# Editing a minibinder against an Actinoplanes acetyltransferase

The target is a ribosomal-protein-alanine N-acetyltransferase from Actinoplanes, or possibly one domain of it. The binder is a 76-residue miniprotein.

Target sequence: MPDGFVIRDAVPGDRDAVLSFWPHPDRFDRRLASSVSGEESLLVAVHGDLTAGIVGIRWDGGCDDAARPLLYALEIRAEQRGRGGGTALIRHVAGLVADRGFAELTLEVEVANAGAIRLYHRLGFVTAGPHRHVWHSGKSCGIADVLIMHGGAGDLARR

Starting binder: MVRIRSWKRDGFVHIIFDFDDGERVKVSLEVDNADRLSEEDLEELQRLLLEAARDDRRILEAVVEAHELAERLAAR

The predicted pose of the binder on its target:
């Protein structure tokens, strides 16, 4: 078996392991519930007994782009980075996207995250345009600058 | 030309402006009782935000104004 990562749907029992490296309990709980309803998928990468990474898919493109499911919340446990877990998650996601009949998938990446941008380009994503996210929550507001990238689902799924 | 879309999800209002040059601006407002906002209310928020959408100096102030308006509209 190549790479040694097993990719599977997240289950409630994954919560503590995921929160140890992705400390967003409210987001995890909401995303897991949405995965049960089928609006989203939430996946983990497991290496041996260790939960090494997480990724989500919003099948409606986050309401932004119905033609391209949105890959989001990709995170790899720090000590597992650089071992192909992120690539394994993305390729598995691309396979799921292709199986549902979509030609492409999309993602957003912060402009400052040069490492992630290089990975996405190497895998075959192309930049589709800049995205500015302006938000207001509670008593705070802010701006984040991101790139929108697209990838061919079949091409990305191929190893 | 600009394409505008908006929707409500999980206590948020989301509004997207897609400009002809490929730039996208997304505005997300957390609003108490956001599900009570009508389509007309969302269009009013869109109009208020559009003038500032590409203006870095004004967009945060416009977002605060839009949030205050949305809270008032949802509370009716």
């Amino acid at each position: 078996m190549p790479d040694g990562f097993v990719i599977r749907d997240a289950v409630p029992g994954d919560r503590d392991a995921v929160l140890s490296f992705w400390p967003h309990p409210d987001r995890f709980d909401r995303r897991l519930a949405s995965s049960v309803s089928g609006e989203e998928s939430l996946l983990v990468a497991v290496h041996g007994d260790l939960t090494a990474g997480i990724v989500g898919i919003r099948w409606d493109g986050g309401c932004d782009d119905a033609a391209r499911p949105l890959l989001y919340a990709l995170e790899i446990r720090a000590e597992q980075r650089g071992r192909g877990g992120g690539t394994a998650l993305i390729r598995h996601v691309a396979g799921l996207v292709a199986d549902r009949g979509f030609a492409e998938l999309t993602l957003e990446v912060e402009v400052a995250n040069a490492g992630a941008i290089r990975l996405y380009h190497r895998l075959g994503f192309v930049t589709a345009g800049p995205h500015r996210h302006v938000w207001h929550s509670g008593k705070s507001c802010g701006i984040a600058d991101v790139l929108i990238m697209h990838g061919g689902a079949g091409d990305l799924a191929r190893r | 030309m600009v394409r505008i879309r908006s929707w409500k999800r999980d206590g948020f209002v989301h509004i997207i402006f897609d400009f002809d040059d490929g730039e996208r601006v997304k505005v997300s407002l957390e609003v108490d009782n956001a599900d009570r906002l009508s389509e007309e209310d969302l269009e009013e928020l869109q109009r208020l935000l559009l003038e500032a959408a590409r203006d870095d100096r004004r967009i945060l102030e416009a977002v605060v104004e839009a949030h205050e308006l949305a809270e008032r509209l949802a509370a009716r």

The site centers on a target strand running through His131 to Ser137. The binder's third strand pairs with it, backbone to backbone, and its second helix rests against Val134 and His136. The binder's first strand reaches a neighboring patch containing the target's Glu40, Arg58, Cys63 and Asp64.

Every structure and binding change here is computed, not observed in an experiment. Each design edits the running best, initially the starting binder, and is compared with it.

## 1. Positions 7 and 56

How does changing tryptophan 7 to glutamine and aspartate 56 to tryptophan alter the interaction?

Prediction: It is greatly diminished. Originally, Trp7 on the first strand lies against the target's Cys63, and Asp56 on the second helix forms a salt bridge with the target's Arg132. The edited binder cannot be placed reliably, so its contacts are unknown and neither edit can be singled out. Both are dropped.

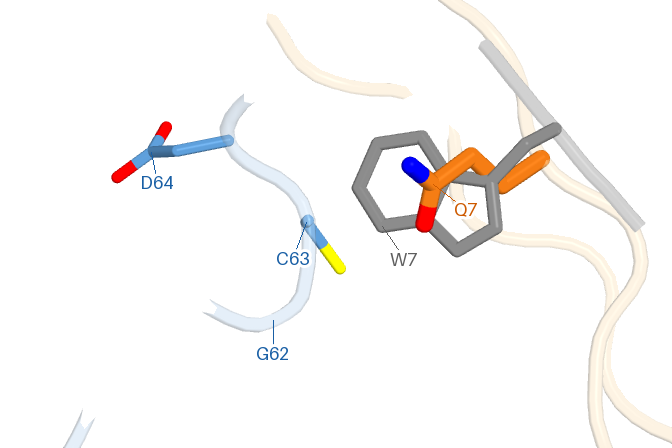
Tryptophan 7 to glutamine near Gly62, Cys63 and Asp64, with the old side chain gray, the new one orange and target residues blue. Throughout, dashed lines are the polar contacts of just the one model drawn; the discussion ignores those that don't recur across predictions.

## 2. Position 56

Does the binder attach better after changing aspartate 56 to arginine?

Prediction: No, about as before. Arg56 puts a positive charge beside the target's Arg132, but also touches its Ile143 and pairs with its Asp145. Meanwhile, the binder's Glu23 takes over the bridge to Arg132. Gains and losses seem to cancel, and Asp56 stays.

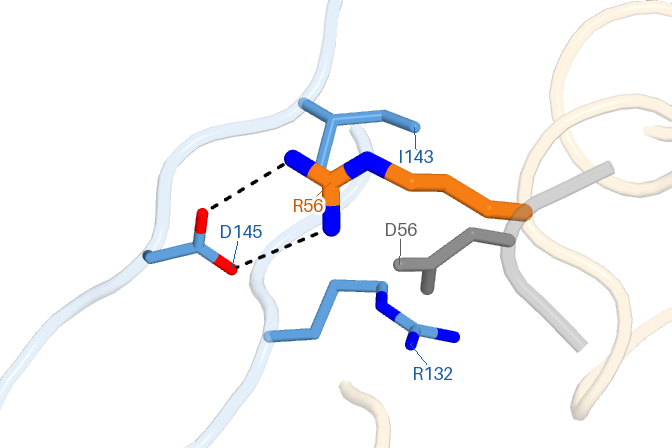
Aspartate 56 to arginine, with the target's Arg132, Ile143 and Asp145.

## 3. Positions 23 and 30

Suppose we change glutamate 23 to glutamine and glutamate 30 to glutamine. Is that an upgrade?

Prediction: No, more of a wash. On the third strand, position 23 has no lasting target contact either way. Gln30 keeps the glutamate's hydrogen bonds to the target's His136, Ser137 and Gly138, which need no charge. Both glutamates remain.

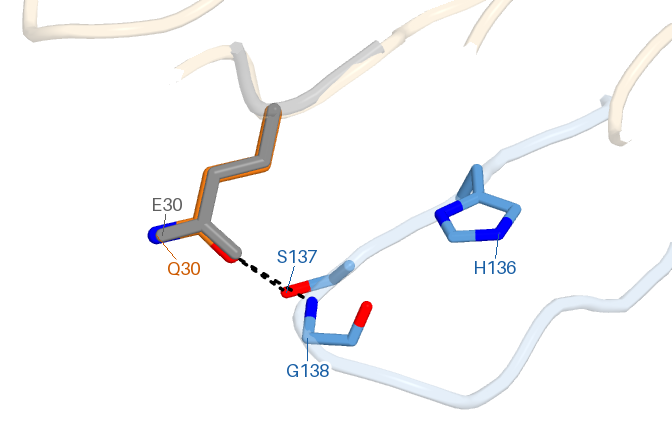
Glutamate 30 to glutamine, with the target's His136, Ser137 and Gly138.

## 4. Position 30

Up, down or flat: how does glutamate 30 to tryptophan affect binding?

Prediction: Flat. Trp30 loses the hydrogen bonds to the target's Ser137 and Gly138, but still leans on Ser137 and keeps the backbone pairing with His136. That pairing may matter more than the side chain. The edit is not kept.

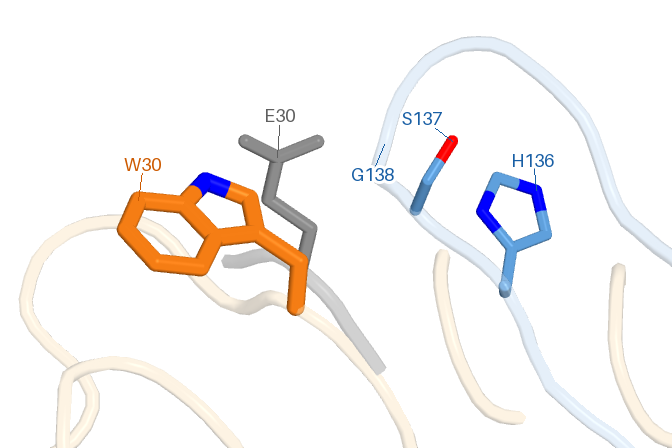
Glutamate 30 to tryptophan, with the target's His136, Ser137 and Gly138.

## 5. Positions 7 and 71

Does changing tryptophan 7 to tyrosine and glutamate 71 to leucine weaken the interaction?

Prediction: No, it is essentially unaffected. Tyr7 keeps contact with the target's Cys63 and adds hydrogen bonds to its Gly62 and Asp64. Possibly offsetting this, the binder's Arg24 loses a salt bridge and its Glu30 loses hydrogen bonds. Position 71, on the second helix, stays clear of the target. Neither edit is kept.

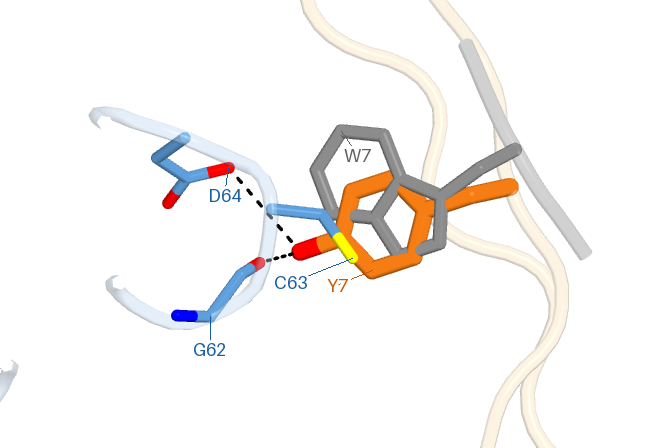
Tryptophan 7 to tyrosine, with the target's Gly62, Cys63 and Asp64.

## 6. Position 63

Does valine 63 to glutamine gain or lose affinity?

Prediction: It gains affinity. On the second helix, Val63 sits against the target's Val134 and His136. The longer glutamine preserves both contacts, reaches the target's Cys141 and hydrogen-bonds to His136. Giving the histidine a polar partner without sacrificing packing plausibly explains the gain. This becomes the running best.

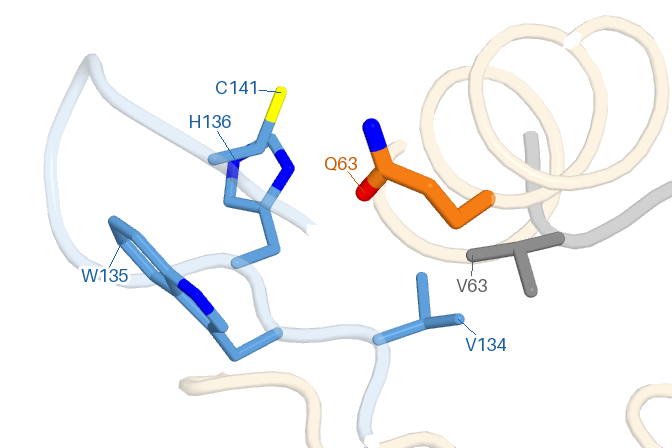
Valine 63 to glutamine, with the target's Val134, Trp135, His136 and Cys141.

## 7. Positions 7 and 63

How does changing tryptophan 7 to tyrosine and glutamine 63 to valine alter the interaction?

Prediction: It is diminished. Valine gives up the hydrogen bond to the target's His136 and the contact with its Cys141. Tyr7, like Trp7 in the running best, hydrogen-bonds to the target's Gly62 backbone and touches Cys63. Undoing design 6 is a likely cost, though tyrosine may contribute. Trp7 and Gln63 stay.

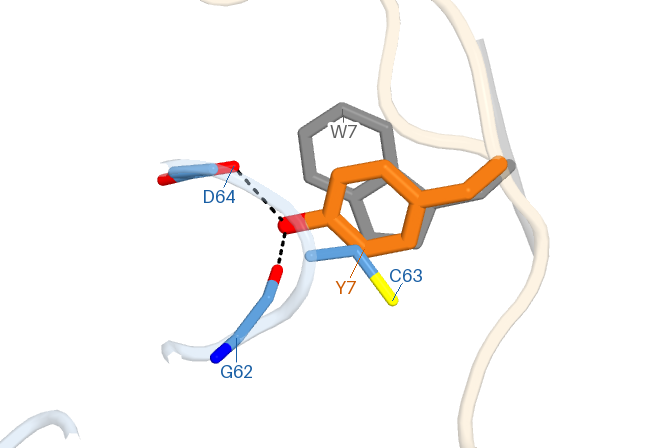
Tryptophan 7 to tyrosine, with the target's Gly62, Cys63 and Asp64.

## 8. Position 28

Does the binder attach better after changing serine 28 to tyrosine?

Prediction: No, it attaches far less well. Ser28, in the middle of the paired strand, hydrogen-bonds to the target's His133. Tyrosine keeps the backbone pairing and touches the target's His133 and Trp135, but loses that bond. The binder's Trp7, Arg9 and Asp10 also lose polar contacts, suggesting that the bulky ring shifts the fit. Ser28 stays.

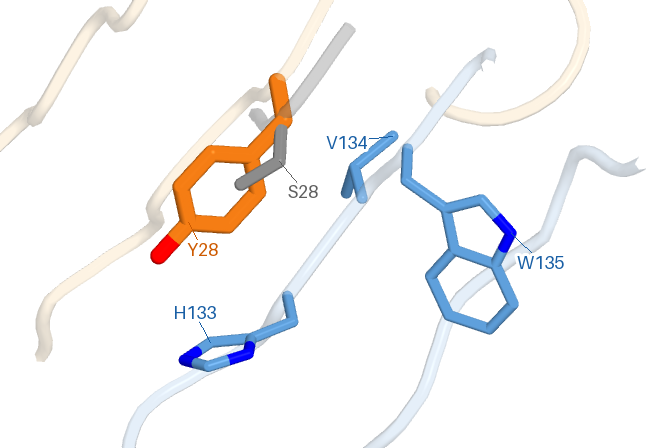
Serine 28 to tyrosine, with the target's His133, Val134 and Trp135.

## 9. Positions 56 and 64

Would aspartate 56 to proline with valine 64 to serine be an upgrade?

Prediction: No, a downgrade. Pro56 loses the salt bridge and only grazes the target's Arg132 and Ile143. The binder's position 64 has no stable target contact either way. Proline and serine can both unsettle a helix, so the cost could lie in the binder's own structure. Both edits are dropped.

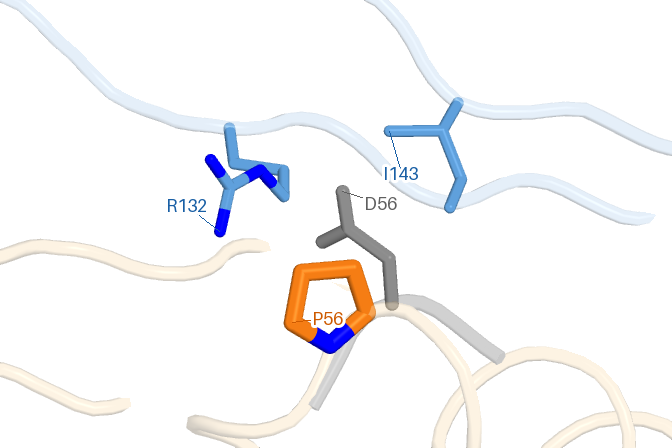
Aspartate 56 to proline, with the target's Arg132 and Ile143.

## 10. Positions 9 and 67

Up, down or flat: what follows from arginine 9 to glutamate with histidine 67 to phenylalanine?

Prediction: Down. On the first strand, Arg9 pairs with the target's Glu40 and Asp60 but sits near its Arg58. Glu9 inverts the problem, pairing with Arg58 while approaching Asp60. On the second helix, Phe67 still touches the target's His136 but loses histidine's hydrogen bond to it. Either edit could be responsible, and neither is kept.

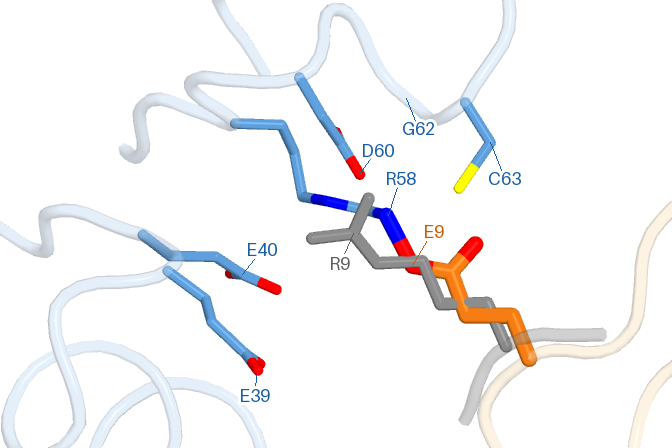
Arginine 9 to glutamate, with target residues including Glu40, Arg58 and Asp60.

## 11. Position 23

Does glutamate 23 to tryptophan weaken the interaction?

Prediction: No, it is essentially unaffected. Glu23 has no persistent target contact in the running best, whereas Trp23 lies against the target's Arg132. Aromatic rings often suit arginine, but this contact apparently adds little. Glu23 remains.

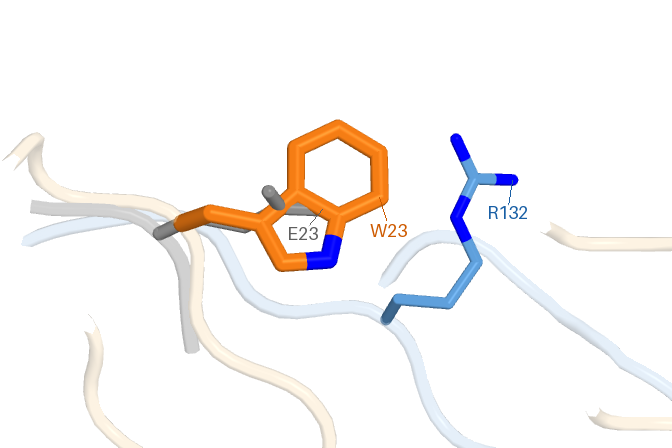
Glutamate 23 to tryptophan, with the target's Arg132.

## 12. Positions 9 and 56

Does arginine 9 to leucine with aspartate 56 to asparagine gain or lose affinity?

Prediction: Neither; affinity is conserved. Leu9 sheds both the salt bridges and the repulsion, while still touching the target's Arg58. Asn56 replaces its bridge to the target's Arg132 with a hydrogen bond, and the binder's Glu23 again supplies the opposite charge. Neither original charge looks essential, but the running best stands.

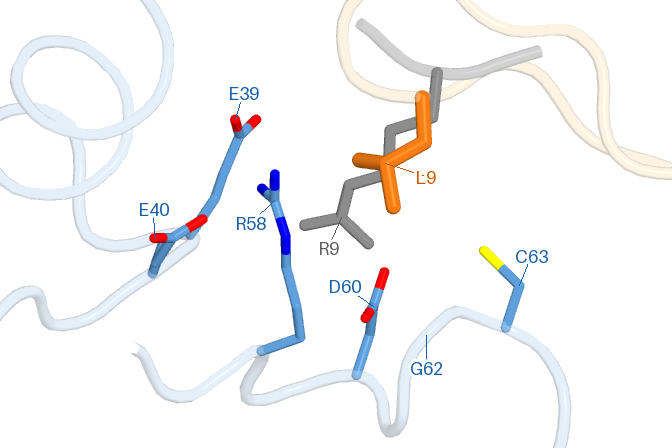
Arginine 9 to leucine, with target residues including Glu40, Arg58 and Asp60.

## 13. Position 7

How does tryptophan 7 to tyrosine, by itself, alter the interaction?

Prediction: It is diminished. Tyr7 retains the hydrogen bond to the target's Gly62 and the contact with Cys63, but no longer covers Asp64. The smaller ring may matter, although the contacts do not fully explain the difference from design 5, which had Val63 and Leu71 in the binder. Trp7 stays.

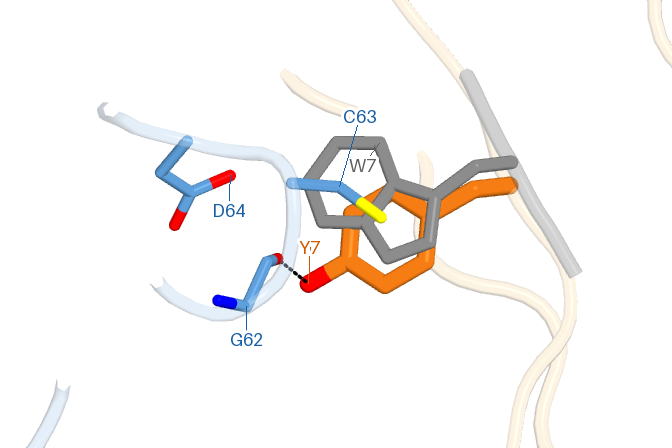
Tryptophan 7 to tyrosine, with the target's Gly62, Cys63 and Asp64.

## 14. Positions 9 and 50

Does the binder attach better after changing arginine 9 to tryptophan and leucine 50 to valine?

Prediction: Yes, it attaches better. Trp9 trades arginine's salt bridges for a hydrogen bond to the target's Glu40 and spreads across its Glu40, Arg58 and Tyr72. A broad, neutral ring may suit this mixed-charge patch by adding packing without repulsion. Position 50, on the first helix, stays off the target, but its contribution cannot be separated. Both edits join the running best.

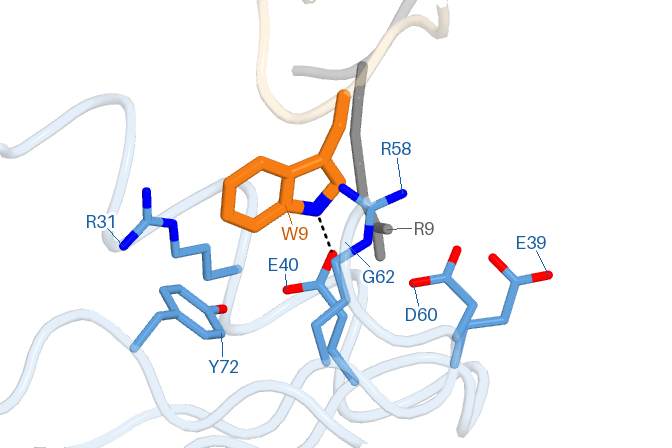
Arginine 9 to tryptophan, with target residues including Glu40, Arg58 and Tyr72.

## 15. Positions 7 and 24

Suppose we change tryptophan 7 to glutamate and arginine 24 to tyrosine. Is that an upgrade?

Prediction: Yes, an upgrade. Glu7 gives up the hydrogen bond to the target's Gly62, keeps touching Cys63 and forms a salt bridge with Arg58, the same arginine that the binder's Trp9 rests on. On the third strand, Tyr24 keeps the contact with the target's His131 and the backbone pairing with Arg132, but loses Ile148. The new charge pair is an appealing explanation, though neither edit is tested alone. Both carry forward.

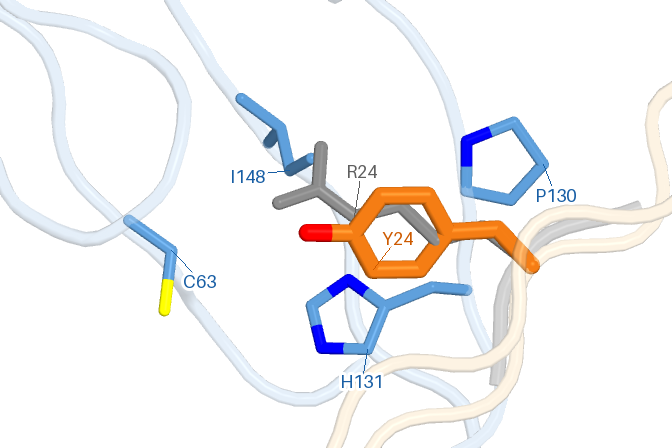
Arginine 24 to tyrosine, with the target's Cys63, Pro130, His131 and Ile148.

## 16. Positions 5 and 7

Up, down or flat: what follows from arginine 5 to lysine with glutamate 7 to isoleucine?

Prediction: Down. On the first strand, Lys5 touches the target's Asp64 without forming arginine's salt bridge. Ile7 keeps contact with the target's Cys63 but cannot pair with Arg58. Losing these bridges probably explains the decline, in unknown shares. Both edits are dropped.

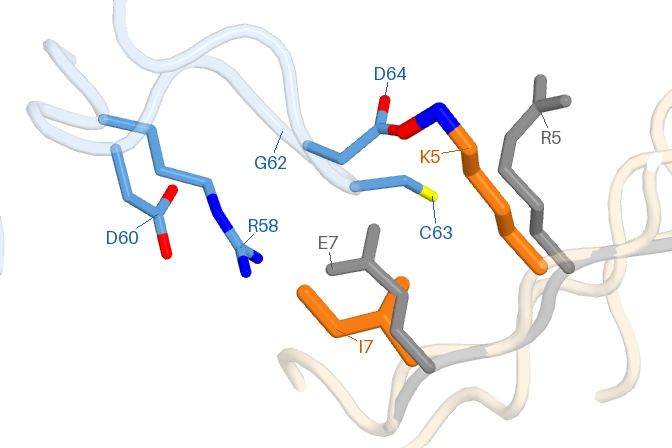
Glutamate 7 to isoleucine and arginine 5 to lysine, with target residues including Arg58, Cys63 and Asp64.

## What this target wants

The best overall is design 15, which carries Glu7, Trp9, Tyr24, Val50 and Gln63. It is predicted to bind far better than the start, with a confidently modelled interface.

Final binder: MVRIRSEKWDGFVHIIFDFDDGEYVKVSLEVDNADRLSEEDLEELQRLLVEAARDDRRILEAQVEAHELAERLAAR

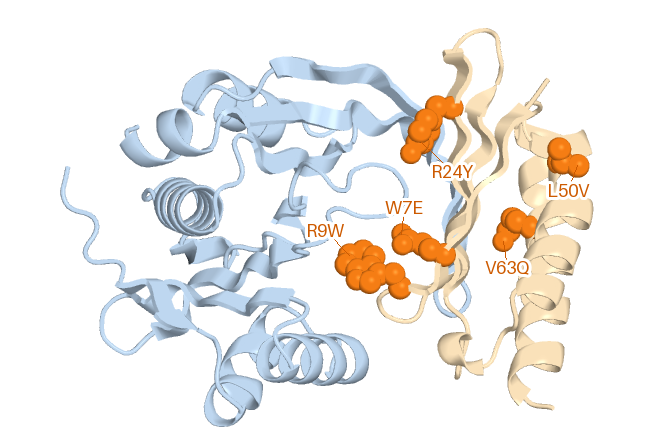
The final complex, with the target pale blue, the binder pale orange and side chains that differ from the start as orange spheres.

The predictions favor a binder whose positions 24, 26, 28 and 30 pair with the target's backbone at Arg132, Val134 and His136. Position 28 appears to need something small and polar, like serine, facing the target's His133. The side chains at binder positions 23 and 30 are more forgiving.

On the second helix, they favor glutamine at 63, which both packs and hydrogen-bonds against the target's His136. The binder's Ile59 and Leu60, never varied, provide hydrophobic contact with the target's Val134 and Ile143. Position 56 tolerates aspartate, arginine or asparagine.

On the first strand, the favored arrangement is Arg5 opposite the target's Asp64, Glu7 opposite its Arg58, and Trp9 across its Glu40, Arg58, Leu70 and Tyr72. These preferences come from paired edits and are less certain individually.

The predictions argue against a bulky ring at binder position 28, returning to valine at 63, and tyrosine at 7 alongside Gln63. More tentatively, they discourage proline or tryptophan at 56, glutamate at 9 with phenylalanine at 67, and removing the first strand's salt bridges at 5 and 7.